# Designing a Minibinder Against a Bacterial mRNA Interferase

The surface covered here is a broad, mostly greasy face of a bacterial mRNA interferase, a type of enzyme that cuts messenger RNA. Strands and loops supply much of it, a helix lines another side, and charged residues sit among the apolar ones. The binder is a small protein of 65 residues that lies across this face.

Every structure described below was modelled, and the effect of every sequence change was inferred from how a structure prediction model judged the interface; nothing was measured. Whether any of these designs binds in reality is unknown.

Target sequence: MNTKDIYLVDLNPTKGAEINKARPCIIVSNDDVGVLPLKIVVPLIGYKEHHNKSWLVKIEPTKNTGLSKDSTADPMHIRSVSHDRILKKIGYIDDSTYLKLKDAIKVVLDLQYA

Starting design: SRSKFSDEELRQMAEQIVLFLDRMVGVPRSSFDSELLFEAVRDNITDDTPSIREVMESYRELRAQ

A model of the two together, with the target as the first chain:
């Protein structure tokens, strides 16, 4: 699994939750060799018009993203997850969307003024 | 409930966050206090993996002391 990929991820507090409670997430970390099997992800939620904020990123349903509807990437919920929670590849985002997501992550983590 | 992870595992999580921030946004690894980031991870660990945003908020609070 690679940076910019979209996967179904089990975000429940305990591992092994039902797959219909999993949600699409964008992988934003690179693979780390010889470290804990963890990925850093940004979850997607359903798009709403009030999601027009500088720290939220719209992800469209395309052949590449594999999504069925307009979605919002929400970096406010950026988290590290165990590889065991990453279930099924859905698609991927392009570089221009990834750049927007990087900027949104900087805003949420208060890093844009470094 | 918070003892699922050893101190070594928590330090590895902190290191992964540092590597992520270096690769994602170009924040140099040397700009982080590794012990304070470890404490921030430990303070925010639950039965599951930590929220990166909460870790970074805690880290900044520790750094400002």
């Amino acid at each position: 699994m690679n940076t910019k990929d979209i996967y179904l991820v089990d975000l429940n507090p305990t591992k092994g939750a039902e797959i219909n409670k999993a949600r699409p997430c964008i992988i934003v970390s690179n693979d780390d060799v010889g470290v804990l099997p963890l990925k850093i992800v940004v979850p997607l939620i359903g798009y709403k018009e009030h999601h027009n904020k500088s720290w939220l990123v719209k992800i469209e349903p395309t052949k590449n993203t594999g999504l069925s509807k307009d979605s919002t990437a929400d970096p406010m919920h950026i988290r590290s997850v165990s590889h065991d929670r990453i279930l099924k590849k859905i698609g991927y985002i392009d570089d221009s969307t990834y750049l927007k997501l990087k900027d949104a992550i900087k805003v949420v983590l208060d890093l844009q003024y470094a | 409930s918070r003892s699922k992870f050893s101190d070594e595992e928590l330090r590895q999580m902190a290191e992964q966050i540092v590597l992520f921030l270096d690769r994602m946004v170009g924040v140099p690894r040397s700009s982080f206090d590794s012990e304070l980031l470890f404490e921030a991870v430990r303070d925010n660990i639950t039965d599951d993996t930590p929220s990166i945003r909460e870790v970074m908020e805690s880290y900044r609070e520790l750094r400002a002391q």

In the starting model, the binder's first helix ran over the target's Leu36 and Leu38. Its Phe20 sat among the target's Val28, Ser29, Ile40 and Ile78, and its Met24 reached Tyr98 and Lys102. Farther along the binder, Asp48 paired with the target's Arg85, Thr49 met Ser80 and Val81, and the third helix lay near Met76, Ile78 and Leu109. Each design below changed one or two residues and was compared with the current lead, the best design up to that point.

## Q16R and F20L

Swapping Gln16 for arginine and Phe20 for leucine gave a far poorer predicted binder than the starting design, which remained the current lead. Both positions are on the binder's first helix. Gln16 had touched the target's Leu38 and hydrogen-bonded to its backbone, while Phe20 had rested against Val28, Ser29, Ile40 and Ile78. With the swaps, the model could not place either new side chain reliably. Arginine brings charge to an apolar area and leucine is smaller than phenylalanine, so either may have hurt; the pair cannot say which.

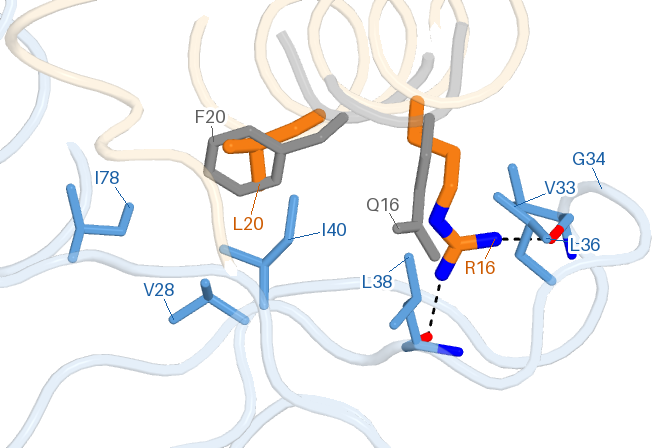
Close-up of Q16R and F20L, with the old side chains in gray, the new ones in orange and the target's residues, including Leu38, Ile40 and Ile78, in blue. Only one of the repeated predictions is pictured each time, with dashes for its possible hydrogen bonds; only those that persist from model to model count as bonds in the text.

## P50F

Replacing Pro50 with phenylalanine made the design much more likely to bind, by the model, and P50F was carried forward in the new current lead. Position 50 is on the binder's short strand, beside the target's Ser80. The proline had made only loose contact with Arg79 and Ser80. Phe50 rested against Ser80 and formed a backbone-to-backbone hydrogen bond with it. Nearby, the binder's Asp47 gained a salt bridge with the target's Arg85, and Asp48 gained hydrogen bonds to Ser82; Arg60 lost its salt bridge with Asp110. A likely reason for the gain is that proline's backbone is poorly suited to hydrogen bonding, a limit phenylalanine does not share.

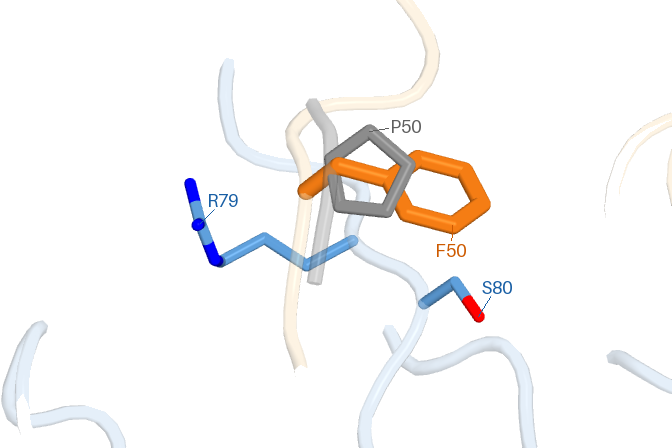
Close-up of P50F beside the target's Arg79 and Ser80.

## F20I and M24K

With Phe20 changed to isoleucine and Met24 to lysine, the design was predicted to bind far worse, so neither swap was kept. These residues are neighbors along one side of the first helix. Ile20 still touched the target's Ser29 and Ile40 but lost Val28 and Ile78. Lys24 gave up Tyr98, Lys102 and Ile105 as side-chain contacts, moving to Thr3 and Val28, while its backbone hydrogen-bonded to Tyr98. One plausible problem is the new positive charge in a spot where the methionine had met the target's own Lys102, but the isoleucine may share the blame.

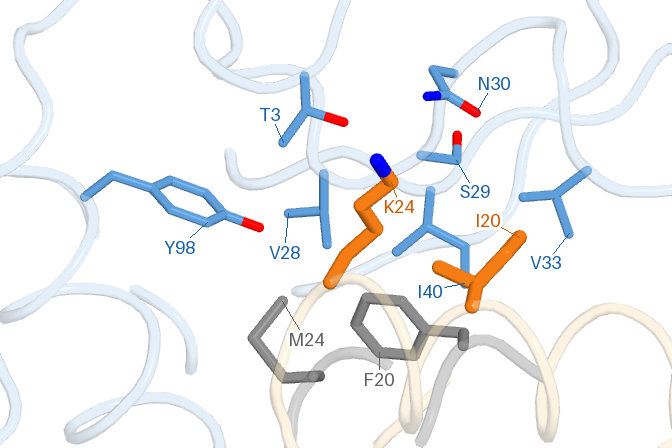
Close-up of M24K and F20I, with the target's Val28, Ile40 and Tyr98 among the residues drawn.

## F20L and F50H

Leucine at position 20 together with histidine at position 50 produced a far poorer predicted binder, and the current lead stood. Leu20 kept only Ile40 from the phenylalanine's set of target contacts. His50 held the contact and backbone hydrogen bond with the target's Ser80, and added a side-chain hydrogen bond there. The whole binder also shifted in the model, with Phe5 moving onto the target's Pro37 and Leu38. Since local contact at Ser80 survived, the smaller leucine is a reasonable suspect, though histidine's polarity could have contributed.

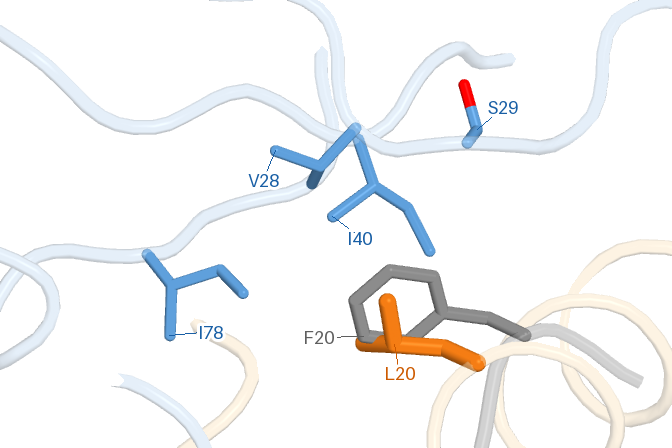
Close-up of F20L near the target's Val28, Ser29, Ile40 and Ile78.

## L21N and F50P

Turning Leu21 into asparagine and Phe50 back into proline left a design much less likely to bind, by the model; the lead kept its leucine and phenylalanine. Leu21, on the first helix, had touched the target's Leu111, and Phe50 had its contact and backbone hydrogen bond at Ser80. Neither replacement settled into a reliable position. Returning to proline removed a residue that had come with a large predicted gain, which may explain much of the drop, but asparagine also put a polar group where a greasy one had been.

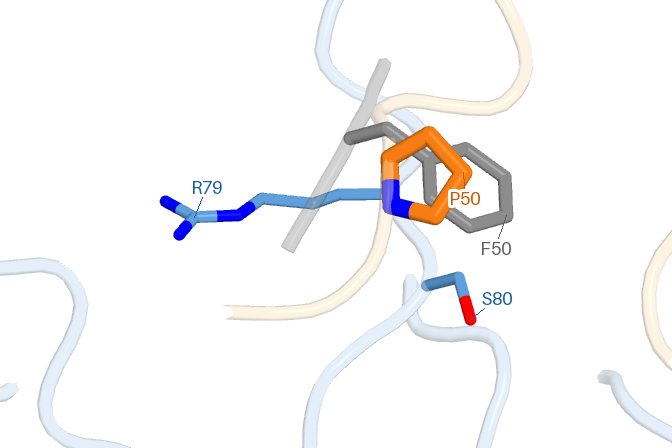
Close-up of F50P beside the target's Arg79 and Ser80.

## M24V

Exchanging Met24 for valine made no real difference to predicted binding, and the current lead kept its methionine. The methionine had reached the target's Tyr98, Lys102 and Ile105 from the first helix. The shorter valine touched only Lys102, while the binder's Phe20 picked up Ile105. That shift may have offset some of the loss, since both side chains are apolar.

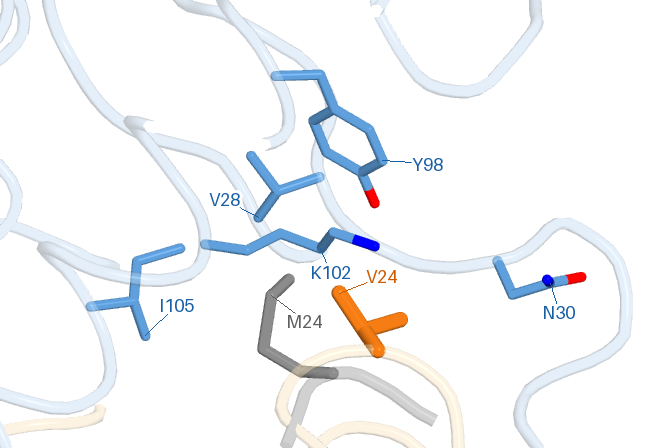
Close-up of M24V near the target's Tyr98, Lys102 and Ile105.

## D48S

Serine in place of Asp48 gave a poorer predicted binder, so the aspartate stayed. This loop residue had formed salt bridges with the target's Lys15 and Arg85, as well as hydrogen bonds with Ser82, despite sitting close to the like-charged Asp84. Ser48 kept the bonds to Ser82 and gained one to Arg85, but it carries no charge. Losing the negative charge beside two positive target residues probably cost more than the hydrogen bonds could restore.

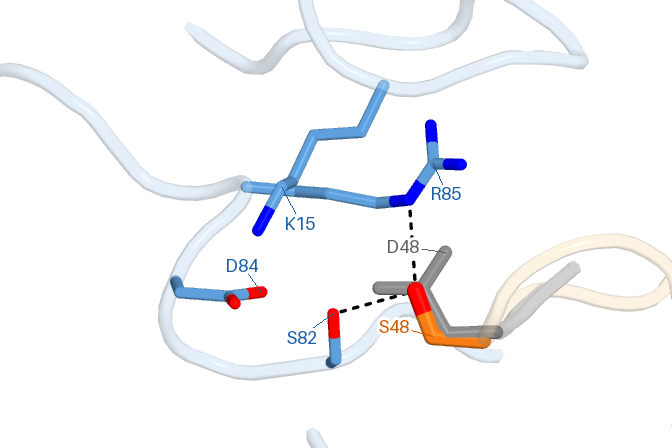
Close-up of D48S near the target's Lys15, Ser82, Asp84 and Arg85.

## M13E and R60Q

Changing Met13 to glutamate and Arg60 to glutamine left predicted binding about level with the current lead, which was retained. Met13, on the first helix, had touched the target's Leu36 and Leu38. Glu13 kept Leu38 and hydrogen-bonded to Ser80. On the third helix, Arg60 had hydrogen-bonded to the backbone of Leu109, whereas Gln60 made no lasting contact with the target. The model appeared tolerant of this pair, although a gain from one swap could have hidden a loss from the other.

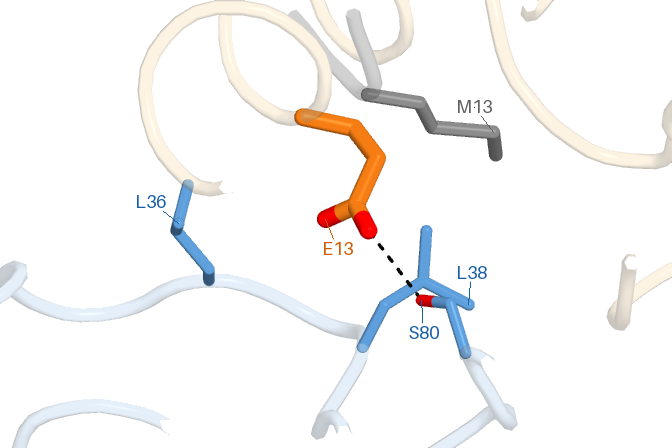
Close-up of M13E near the target's Leu36, Leu38 and Ser80.

## F50W

Tryptophan at position 50 was predicted to bind far worse than phenylalanine, and the lead did not change. Trp50 still rested against the target's Ser80 and kept the backbone hydrogen bond. Elsewhere, the binder's Glu9 lost Leu36 and Asp47 lost its salt bridge with Arg85. Tryptophan's greater bulk may suit this spot poorly, but the contacts alone do not account for so large a drop.

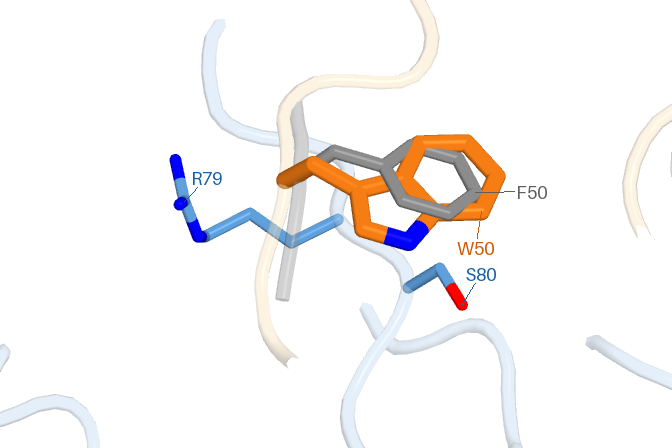
Close-up of F50W beside the target's Arg79 and Ser80.

## M24A

Cutting Met24 down to alanine gave a design as likely to bind as the current lead, by the model, and the methionine was kept. Alanine's tiny side chain came only loosely near the target's Asn30, Tyr98 and Lys102, where methionine had made firm contact with Tyr98, Lys102 and Ile105. As with valine, the binder's Phe20 gained Ile105. The methionine's reach therefore seemed to add little to the prediction.

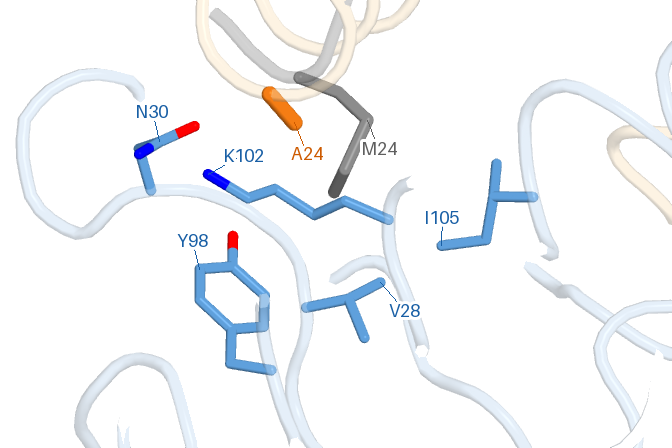
Close-up of M24A near the target's Tyr98, Lys102 and Ile105.

## M13A

Alanine at position 13 was also neutral in the model, and the lead kept Met13. The methionine's contacts with the target's Leu36 and Leu38 shrank to little more than proximity, while the binder's Phe5 moved onto Leu38. Asp47 lost its salt bridge with Arg85, and Gln16 lost its contact with Ile40 and its hydrogen bond to Ser80. Phe5 may have covered part of the gap with its own apolar surface.

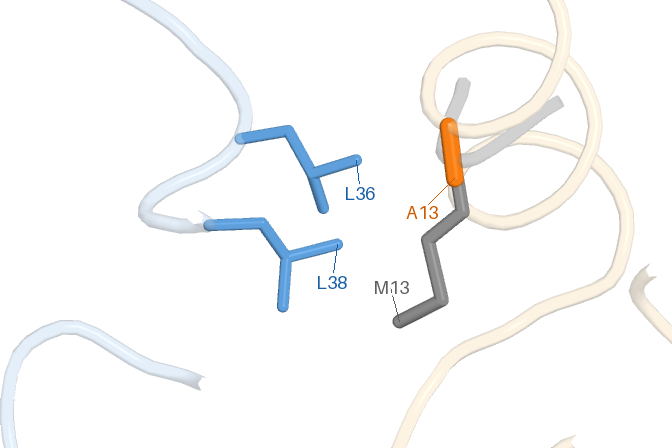
Close-up of M13A near the target's Leu36 and Leu38.

## D48P

Proline at position 48 made a far poorer predicted binder, and the lead's Asp48 was retained. Pro48 touched the target's Pro13 and Arg85 but lost the salt bridges with Lys15 and Arg85 and every hydrogen bond to Ser82. Proline has no charge and a backbone poorly suited to hydrogen bonding, so it probably gave up more than serine had at the same position.

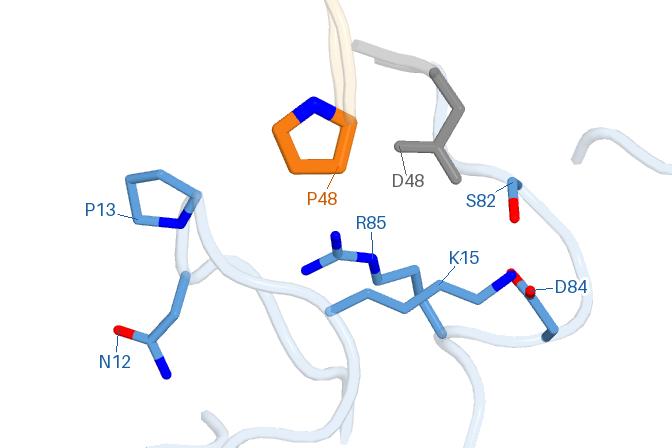
Close-up of D48P near the target's Lys15, Ser82 and Arg85.

## M24V and R53V

Valine at both Met24 and Arg53 yielded no appreciable change in predicted binding, and neither swap entered the lead. Val24 kept the target's Lys102 but not Tyr98 or Ile105. Arg53, on the third helix, had touched Met76 and Leu109 and hydrogen-bonded to Met76's backbone; Val53 kept only the contact with Met76. Its apolar side chain may have been enough there, though the paired swap leaves that uncertain.

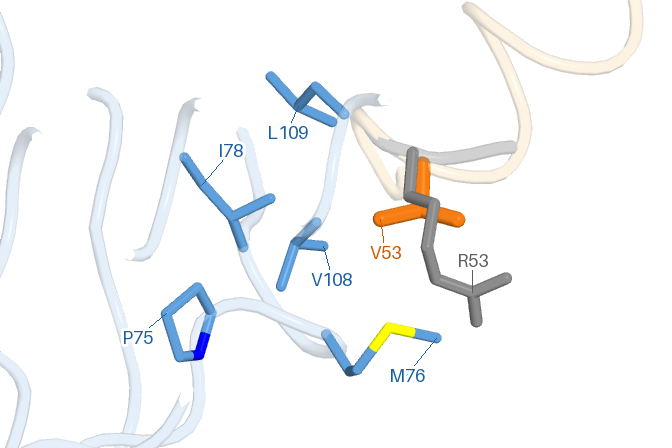
Close-up of R53V near the target's Met76, Ile78 and Leu109.

## Q16F and M56L

Phenylalanine for Gln16 and leucine for Met56 together made a better predicted binder, and both swaps were carried into the new current lead. Gln16 had touched the target's Leu38 and Ile40 and hydrogen-bonded to Ser80 and to Leu38's backbone. Phe16 gave up those hydrogen bonds but rested against Ser29, Val33, Leu38, Lys39 and Ile40. On the third helix, Leu56 made firm contact with Leu109, which Met56 had only skimmed. More apolar contact is the likely reason for the gain, but its division between the two swaps is unknown.

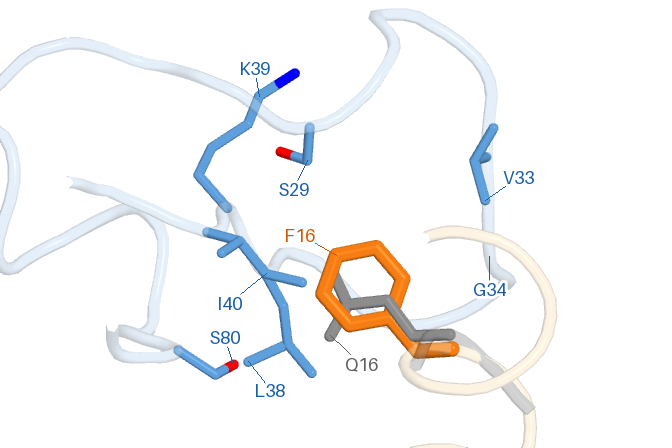
Close-up of Q16F near the target's Val33, Leu38 and Ile40.

## M24V and R53V on the new lead

The same valine pair, now placed alongside Phe16 and Leu56, again left predicted binding essentially unchanged, and the lead kept Met24 and Arg53. Val24 held on to the target's Lys102 but lost Val28, Tyr98 and the backbone hydrogen bond to Lys102. Val53 kept Met76 and lost Leu109, along with the hydrogen bond to Met76's backbone. The repeated result suggests that the model asks little of these side chains, at least as a pair.

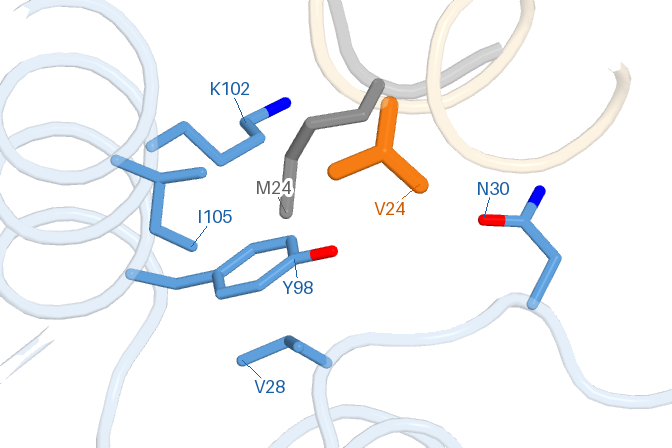
Close-up of M24V near the target's Val28, Tyr98 and Lys102.

## L19F

Enlarging Leu19 to phenylalanine neither helped nor hurt predicted binding, and leucine stayed in the lead. This first-helix residue touched the target's Val33 before and after the swap. Both side chains are apolar, and the larger one found no additional target residue, which may be why nothing changed.

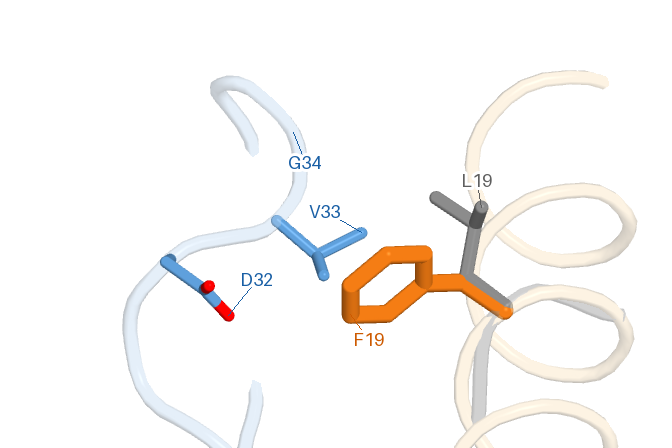
Close-up of L19F near the target's Asp32, Val33 and Gly34.

## E9D and R23Q

Aspartate for Glu9 and glutamine for Arg23 gave a design on a par with the current lead in the model; neither was adopted. The shorter Asp9 came only loosely near the target's Leu36, which Glu9 had touched. Gln23 lost the arginine's salt bridge with Asp32 and its contact with Val33, but touched and hydrogen-bonded to Asn30. That new polar contact may have made up for the lost charge pairing.

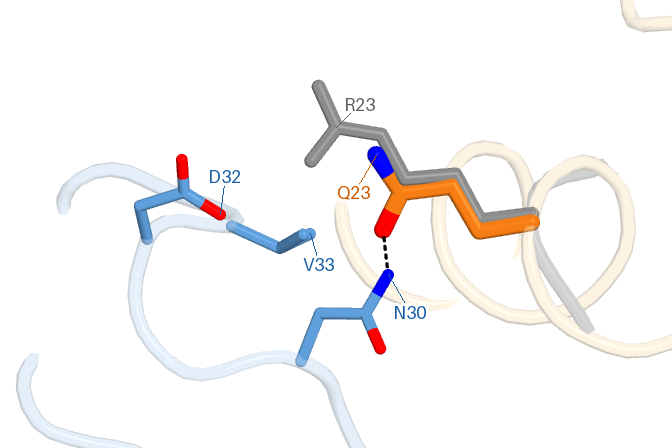
Close-up of R23Q near the target's Asn30, Asp32 and Val33.

## F50W on the new lead

Tryptophan at position 50, tested with Phe16 and Leu56 present, was once more predicted to bind far worse, so Phe50 remained. The contact and backbone hydrogen bond with the target's Ser80 survived. Asp47 lost its salt bridge with Arg85, but M13A had lost that bridge too without a predicted penalty. Excess bulk remains a possible cause; the listed contacts do not settle it.

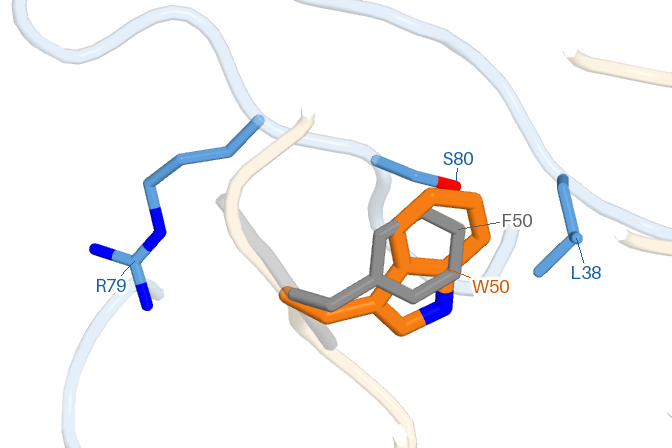
Close-up of F50W near the target's Leu38, Arg79 and Ser80.

## F20W and D48S

Tryptophan at position 20 with serine at position 48 gave a poorer predicted binder, and the lead kept its phenylalanine and aspartate. Trp20 retained the target's Ser29, Ile40 and Ile78, added Ile105 and Leu109, and hydrogen-bonded to Val28's backbone. Ser48 hydrogen-bonded to Ser82 and Arg85 but lost the salt bridges with Lys15 and Arg85. The missing charge is the likelier cause, since D48S had also lowered predicted binding alone; the effect of F20W by itself is unknown.

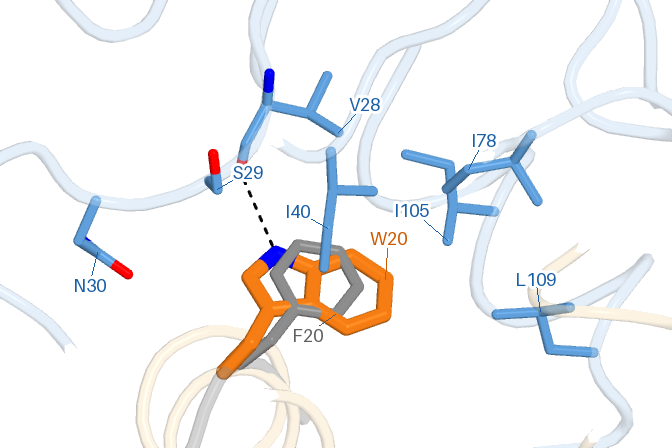
Close-up of F20W near the target's Val28, Ile40, Ile78 and Ile105.

## The best design overall

The best predicted binder was the starting design with Q16F, P50F and M56L, and the model rated it far more likely to bind than the start.

Final design: SRSKFSDEELRQMAEFIVLFLDRMVGVPRSSFDSELLFEAVRDNITDDTFSIREVLESYRELRAQ

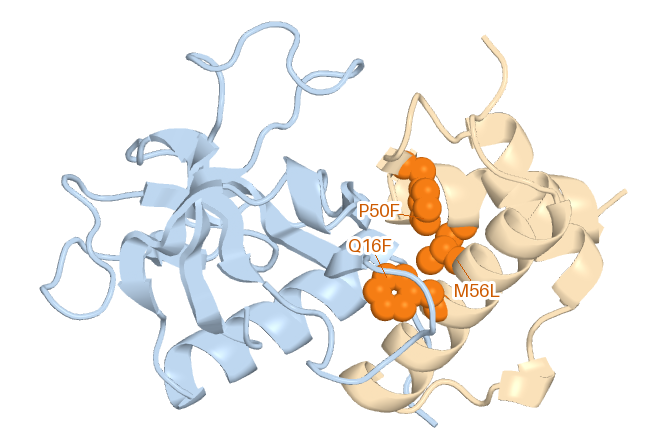
The whole final complex, with the target in pale blue, the binder in pale orange, and the side chains that differ from the start as orange spheres.

## What this target wants from a binder

The predictions most clearly favor phenylalanine at binder position 50, beside the target's Ser80. It far outranked proline, and tryptophan was much worse on both leads tested. Histidine also appeared in a failing pair, but its own effect was not isolated. Keeping the Ser80 contact was not enough; the identity of the side chain mattered.

At position 48, they favor a negatively charged aspartate facing the target's Lys15 and Arg85. Serine weakened the prediction and proline weakened it more, so a neutral residue is best avoided here, and proline especially.

Along the first helix, the apolar surface around the target's Val28, Val33, Leu38, Ile40 and Ile78 appears to suit aromatic side chains. Phe20 was never improved upon, although leucine, isoleucine and tryptophan were each tried only with another swap. Phe16 came with a gain, shared with Leu56 near the target's Leu109, while arginine at position 16 belonged to a pair that did far worse. Adding positive charge to this helix is therefore a risk, if not a proven fault: lysine at position 24 also came in a failing pair.

Other positions look more forgiving. Met24 could become valine or alanine, Met13 alanine, and Leu19 phenylalanine with no real predicted change. Positions 9, 23, 53 and 60 also tolerated swaps, but only in pairs, so compensating effects remain possible. What the predictions favor, then, is guarding Phe50 and Asp48 first, keeping the helix aromatic where it meets the greasy patch, and using the forgiving positions for other needs.